The starting design was a 124-residue nanobody (VHH) that lay against a Pseudomonas RHS repeat domain-containing protein, mostly by way of its CDR3 loop. All structures and binding effects described here were computed, not measured in a laboratory.

Target sequence, possibly one domain of the protein: VTAYQYDDAGRLVAFFSGDDEPTSYEHDNGFVRVVRRGQAVWKYERNDQGDITRKTDPNGHVTDYSYNKYGQLTGVWYPDHNCHRLVWNERGQLTEEQLPNGGVKRYRYDDLGRQVAREDEYGALTQYQW

Starting nanobody: EVQLVESGGGLVQPGGSLRLSCAASRFGFSISKLYWVRQAPGKGLEWVSEINPNTGETKYPDSVKGRFTISRDNAKNTLYLQMNSLRPEDTAVYYCAASEPFIELFDGFGDLYRGQGTLVTVSS

Folding the sequences together gives this model.
């Protein structure tokens, strides 16, 4: 039986799955700081805007996150030192992802801000009509 | 803190259309994953749409594909669900939900935050 427990503000505080250990979510000032499942603990550090800047997994492995001045994610630095980079245009739209393996995904938008194309890391193009 | 408020539910005839809105109160919400989920009477939760707020990529289950469209207005921190060709089986309480990126969620829905829901009834 799967069950969810939310506090009065609609924030998840616990998740129960019948045979599994329960998961708990500790919030600090409205933001998740700690997730626990059995003995496993994930910890999260945040900037002044509330965006996660560092995650520490149960084994002590650290992932770091960087943001531009508009609060948009620009980089993820994994414990193995590989990096995922993200590029944003002046309208705040994601235009490119540079994957850790060197692949590149691209996105295009129309004048109304709607995504009209995406290109995966293998060059496969998906187009949308609005 | 993140707060989600759904609106736009109501009674509609089969074949009709309805547009749900979800206002998010938090600025800087652009990297959170966003969802619509529903719960029909006596049933469990069913996801009905997902949008990647960074890329605009959308996903739908077969039960609603072609009939429902999720969208987001980045400037207004508002999530929409356009529901067309409604059927009686679409009757449910619809929730918008959001997850923060990078937080471990074990249920696959990413519903760290969920609104109180809006009722959609599709009936003659």
């Amino acid at each position: 039986v799967t069950a969810y427990q939310y506090d009065d503000a609609g924030r998840l505080v616990a998740f129960f799955s019948g045979d599994d250990e329960p998961t708990s979510y500790e919030h600090d000032n409205g933001f998740v700081r700690v997730v626990r499942r059995g003995q496993a603990v994930w910890k999260y550090e945040r900037n002044d805007q509330g965006d996660i800047t560092r995650k520490t997994d149960p084994n002590g492995h650290v992932t770091d996150y960087s943001y531009n001045k508009y609060g948009q994610l620009t980089g993820v630095w994994y414990p193995d030192h590989n990096c995922h980079r993200l590029v944003w245009n002046e309208r705040g739209q994601l235009t490119e992802e540079q994957l850790p393996n060197g692949g590149v995904k691209r996105y295009r938008y129309d004048d109304l801000g709607r995504q009209v194309a995406r290109e995966d890391e293998y060059g496969a193009l998906t187009q949308y009509q609005w | 803190e993140v707060q989600l408020v759904e609106s736009g539910g109501g009674l509609v005839q089969p074949g009709g259309s309805l547009r749900l809105s979800c206002a998010a109160s938090r600025f800087g919400f652009s990297i959170s994953k966003l969802y619509w989920v529903r719960q029909a009477p006596g049933k469990g939760l069913e996801w009905v749409s997902e949008i990647n707020p960074n890329t605009g990529e959308t996903k739908y289950p077969d039960s609603v594909k072609g009939r429902f469209t999720i969208s987001r207005d980045n400037a207004k921190n508002t999530l929409y669900l356009q529901m067309n060709s409604l059927r009686p089986e679409d009757t449910a309480v619809y929730y918008c939900a959001a997850s923060e990126p990078f937080i471990e969620l074990f249920d696959g829905f990413g519903d760290l935050y969920r609104g109180q829901g809006t009722l959609v009834t599709v009936s003659s």

Numbering runs sequentially along each chain, without an antibody scheme. In CDR3, F102 and I103 rested on a hydrophobic stretch of the target that included V32, Y44, I52 and Y65, while E100 and E104 formed salt bridges with target R46 and K55. The backbone of binder D111, L112 and R114 hydrogen-bonded to target Y6, L12 and G10, and CDR2 reached a separate area around target W88 and R118.

Round 1 tried R26L in CDR1, which was predicted to be neutral. The arginine had only grazed target Q49, and the leucine found no lasting partner, so there was apparently little to lose. The starting design remained the running best.

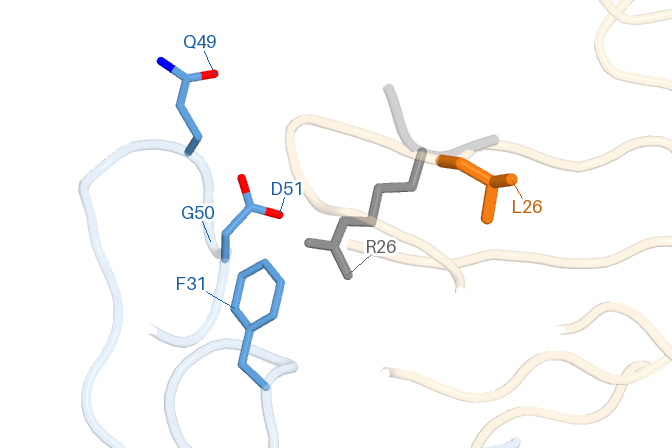
R26L near target F31, Q49 and D51, with the old side chain in gray, the new one in orange and target residues in blue. Only one of the repeated predictions is pictured each time, with dashes for its possible hydrogen bonds; the description keeps to bonds found in a majority of the models.

In round 2, N54M/F106Y was also predicted to be neutral and was not kept. In CDR2, methionine lay against target W88 and L94 as asparagine had, although binder T55 lost its hydrogen bond to target Q115. In CDR3, F106 had touched target T23, R37 and W42, whereas tyrosine only brushed target L12 and Y25. This hinted that the ring's original contacts were dispensable.

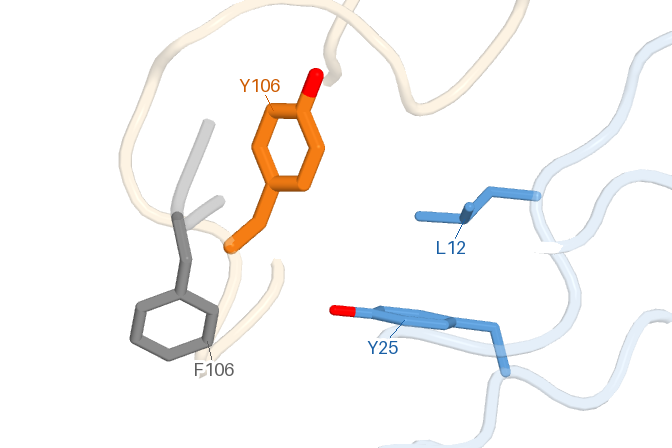
F106Y near target L12 and Y25, with the old binder overlaid on the new pose.

Round 3 brought I31L/E57D, and the prediction was again neutral, leaving the running best unchanged. Position 31 in CDR1 went from glancing contact with target Y67 and L73 to firmer packing against Y67. In CDR2, the shorter aspartate lost the salt bridge to target R118, and N54 came away from target W88. These changes may have cancelled, or each may have mattered little.

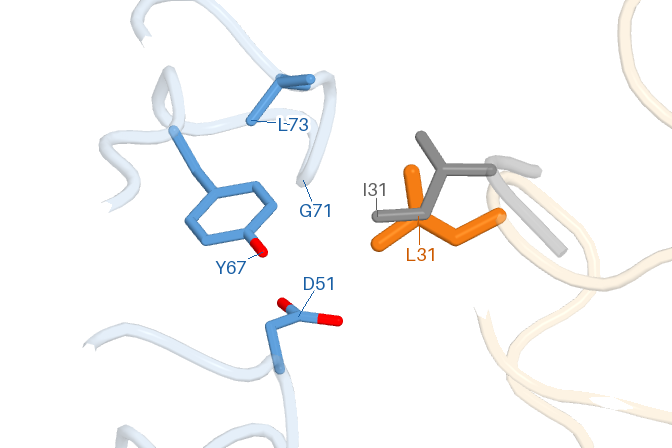
I31L beside target Y67, G71 and L73.

The CDR2 pair N54Y/G56Y, in round 4, was predicted to be neutral. Y54 added target L86 to its W88 and L94 contacts and made a backbone hydrogen bond to target Y109. Where glycine had had no stable partner, Y56 reached target Q93 and the backbone of G92. Binder V2 also met target F31, while binder T55 lost its hydrogen bond. The extra contact brought no computed advantage, and the pair was dropped.

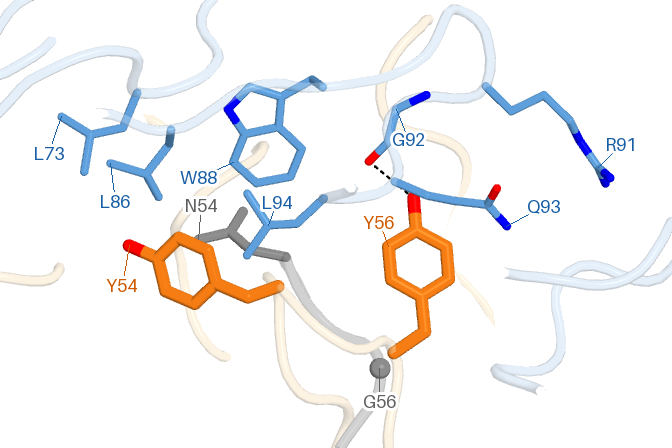
N54Y/G56Y among target L86, W88, G92, Q93 and L94.

Round 5 made the CDR1 substitution F29R, which was predicted to be beneficial. The phenylalanine had no consistent contact, but arginine lay against target Q49 and G71 and formed a salt bridge with target D51. Placing a long, positive side chain within reach of that carboxylate probably explained the gain, which came despite the loss of binder T55's hydrogen bond. F29R was carried forward in the new running best.

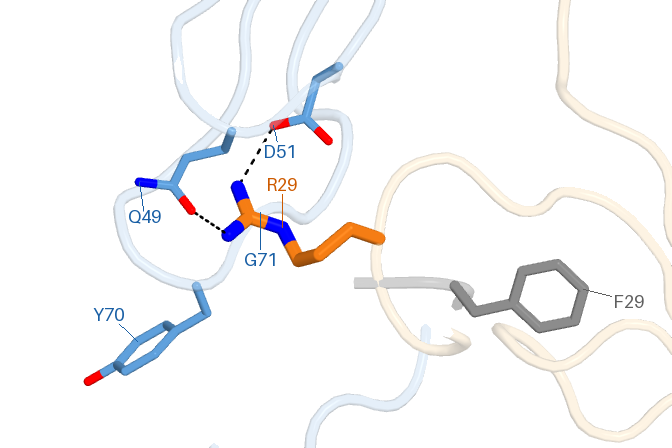
F29R with target Q49, D51, Y70 and G71.

In round 6, the CDR3 substitution L112E was predicted to be deleterious and was discarded. The backbone hydrogen bond to target L12 survived, but leucine's packing against target Y25 and V32 disappeared, as did a backbone hydrogen bond from binder F102 to target K55. A likely cost was putting a carboxylate beside a hydrophobic patch, where it would shed water without meeting a countercharge.

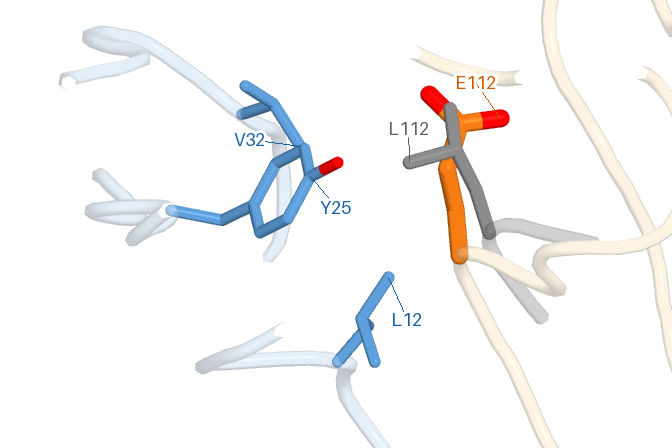
L112E beside target L12, Y25 and V32.

Round 7 combined two CDR3 substitutions, F106I/Y113N, and was predicted to be deleterious. In the running best, F106 touched target F15, T23, R37 and W42, and Y113 lay against target R11. The variant could not be placed reliably on the target, so its contacts offered no explanation. Neither substitution was kept.

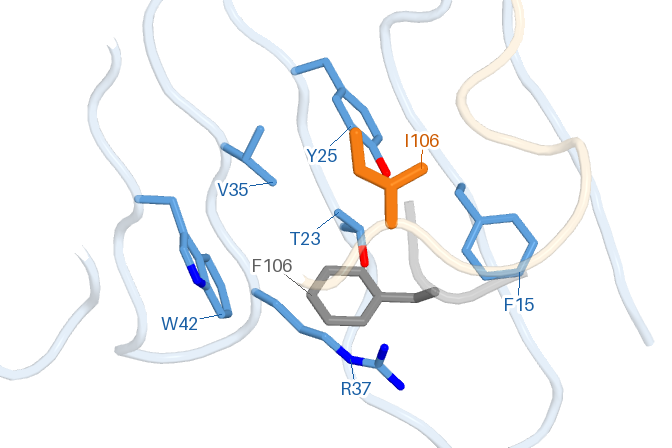
F106I near target F15, T23, R37 and W42, with the variant overlaid on the earlier design's pose.

For E57Q/Y113N, in round 8, the prediction was deleterious too, and the running best stood. Uncharged glutamine reduced the salt bridge with target R118 to a faint touch, and the small asparagine lost tyrosine's contact with target R11. Binder I103 and E104 also lost their contacts with target Y25, and binder F102 its bond to target K55. Y113N was common to rounds 7 and 8, which made it a suspect, but it was never tested alone.

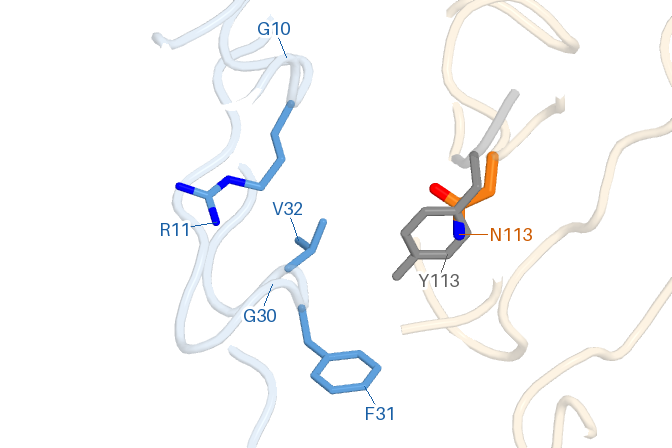
Y113N near target G10, R11 and F31.

Round 9 tested F106G/F109R in CDR3, a pair predicted to be beneficial. Glycine gave up the ring's packing and only skimmed target R37, while position 109 went from brushing target Y4 to making a backbone hydrogen bond with it. Binder E104 switched its salt bridge from target K55 to R37 and gained contact with target V35, although binder D107 lost its hold on target Y4. Removing the ring may have let E104 reach R37, but the two substitutions were not separated. Both joined F29R in the running best.

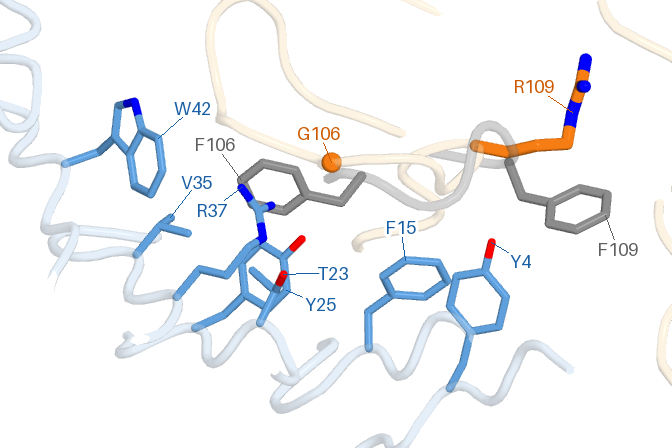
F106G/F109R with target Y4, F15, V35, R37 and W42.

G108R/L112F followed in round 10 and was predicted to be deleterious. Arginine settled against target F15, which glycine had hardly reached. Phenylalanine kept the backbone bond at 112 and extended its packing from target Y25 to L12 and V32. CDR1 gained polar contacts with target D51 and Y70, but binder F102 lost a backbone hydrogen bond to target Y44. The added bulk may have shifted CDR3, though the contacts did not clearly account for the result. The pair was set aside.

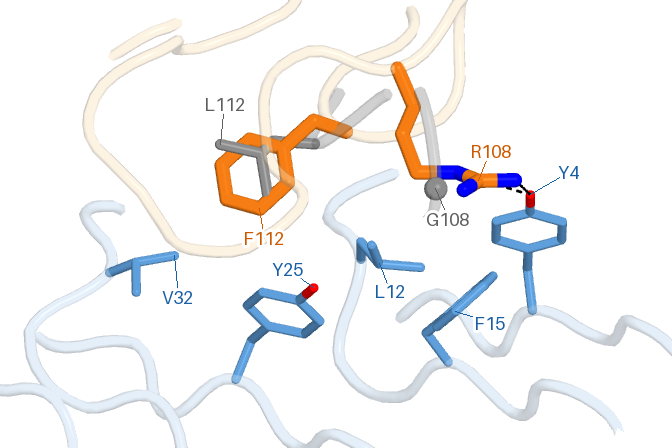
G108R/L112F with target L12, F15, Y25 and V32.

In round 11, D107P/R109F was predicted to be deleterious and was not carried forward. Proline removed a negative charge that had sat close to target D20, and it packed against target Y4, L12 and F15. Restoring F109 lost the backbone bond to target Y4. The rest of CDR3 rearranged: L105 gained contacts with target T23 and Y25, E104 regained target K55 but left V35, and F102 lost target I52 and K55. Proline's constrained backbone could have been responsible, as could the reversal at 109.

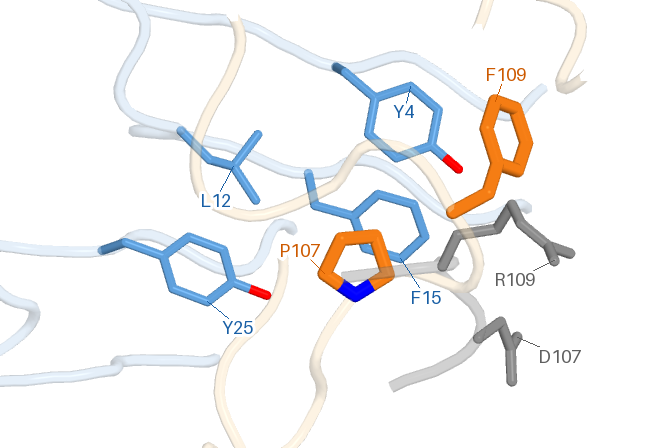
D107P/R109F near target Y4, L12 and F15, with the old binder overlaid on the new pose.

Round 12 introduced E100M/I103Q in CDR3, which was predicted to be strongly deleterious and was rejected. E100 had paired with target R46, and I103 had nestled among target Y25, V32, Y44 and I52. No dependable binding position emerged for the variant. Removing the charge from a salt bridge and putting a polar amide into a hydrophobic cluster were both plausible causes, and their shares could not be told apart.

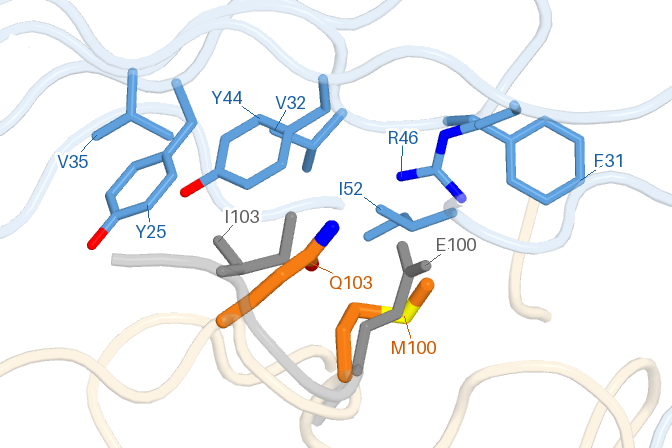
E100M/I103Q near target Y25, V32, Y44, R46 and I52, with the variant overlaid on the earlier design's pose.

The CDR3 substitutions of round 13, D111F/L112I, were predicted to be beneficial. Both positions kept their backbone hydrogen bonds, to target Y6 and L12 respectively. The new ring at 111 packed against target Y4, as did the binder's framework residue L45. Isoleucine gave up leucine's contact with target Y25, and binder Y113 left target R11. Hydrophobic cover for Y4 was a reasonable explanation, though only the pair could be credited. Both entered the running best.

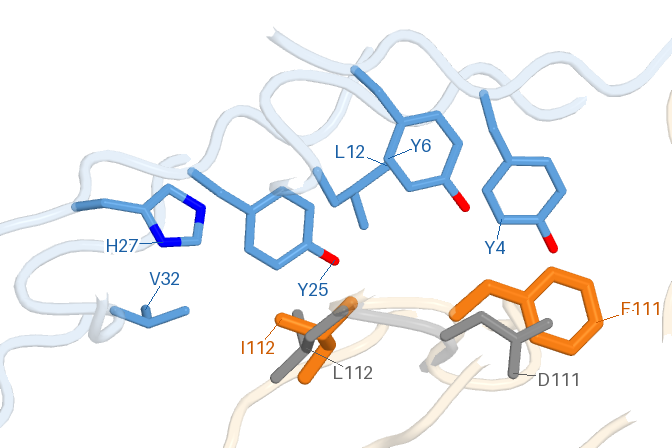
D111F/L112I with target Y4, Y6, L12 and Y25.

Round 14 tried R109K/I112Y, which was predicted to be deleterious, so the running best stayed. R109 by then only grazed target Y4, and lysine held no contact. Tyrosine kept the backbone bond and added packing against target L12, Y25 and V32, but binder E104 lost its backbone hydrogen bond to target Y25. As in round 10, an aromatic at 112 coincided with a lost bond elsewhere in CDR3, which suggested crowding, although each time a second substitution was present.

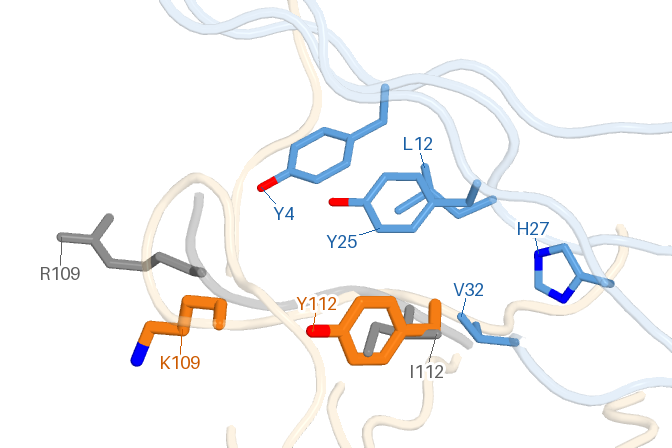
R109K/I112Y with target Y4, L12, Y25 and V32.

In round 15, G108L was predicted to be neutral and was not kept. Leucine turned glycine's light contact with target Y4 and F15 into proper packing. Binder L45 gained target Y6, and binder I103 and L105 gained target Y25, while binder F102 lost target I52. The additions may have been offset by that loss or by the loss of glycine's flexibility.

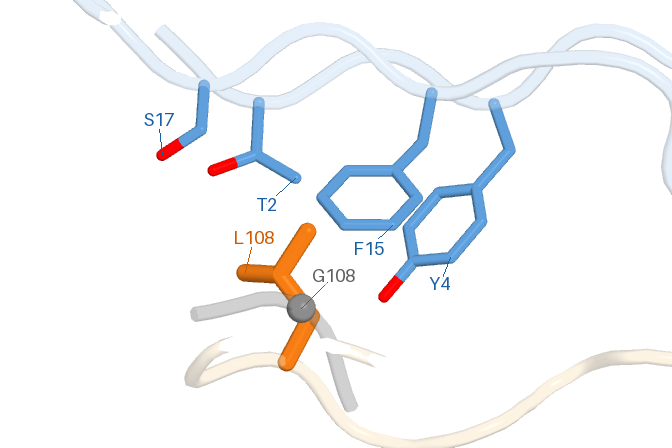
G108L beside target Y4, F15 and S17.

The best design overall came from round 13 and carried F29R/F106G/F109R/D111F/L112I. It was predicted to be far better than the start, with moderate confidence in its modelled interface.

Final nanobody: EVQLVESGGGLVQPGGSLRLSCAASRFGRSISKLYWVRQAPGKGLEWVSEINPNTGETKYPDSVKGRFTISRDNAKNTLYLQMNSLRPEDTAVYYCAASEPFIELGDGRGFIYRGQGTLVTVSS

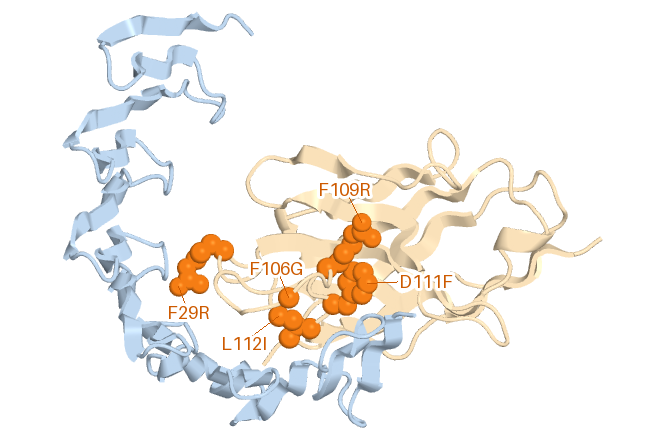
The final complex, with the target in pale blue, the binder in pale orange and side chains that differ from the start as orange spheres.

For this target, the predictions favored a hydrophobic CDR3 core, with an aromatic at binder 102 against target I52 and Y65 and an aliphatic side chain at 103 among target V32, Y44 and I52. Around it they favored complementary charges: binder E100 with target R46, binder E104 with target R37, and binder R29 with target D51, the only gain traced to a single substitution. Backbone hydrogen bonds from binder 104, 111, 112 and 114 held this stretch along the target. Glycine at 106 with arginine at 109 was preferred as a pair, as was phenylalanine at 111, over target Y4, with isoleucine at 112.

The predictions went against an acidic residue at 112 and, most strongly, against losing the charge at 100 together with the hydrophobe at 103. On less direct evidence, they also disfavored aromatics at 112, proline at 107 and asparagine at 113. Extra packing from CDR2 or position 108 brought no predicted benefit.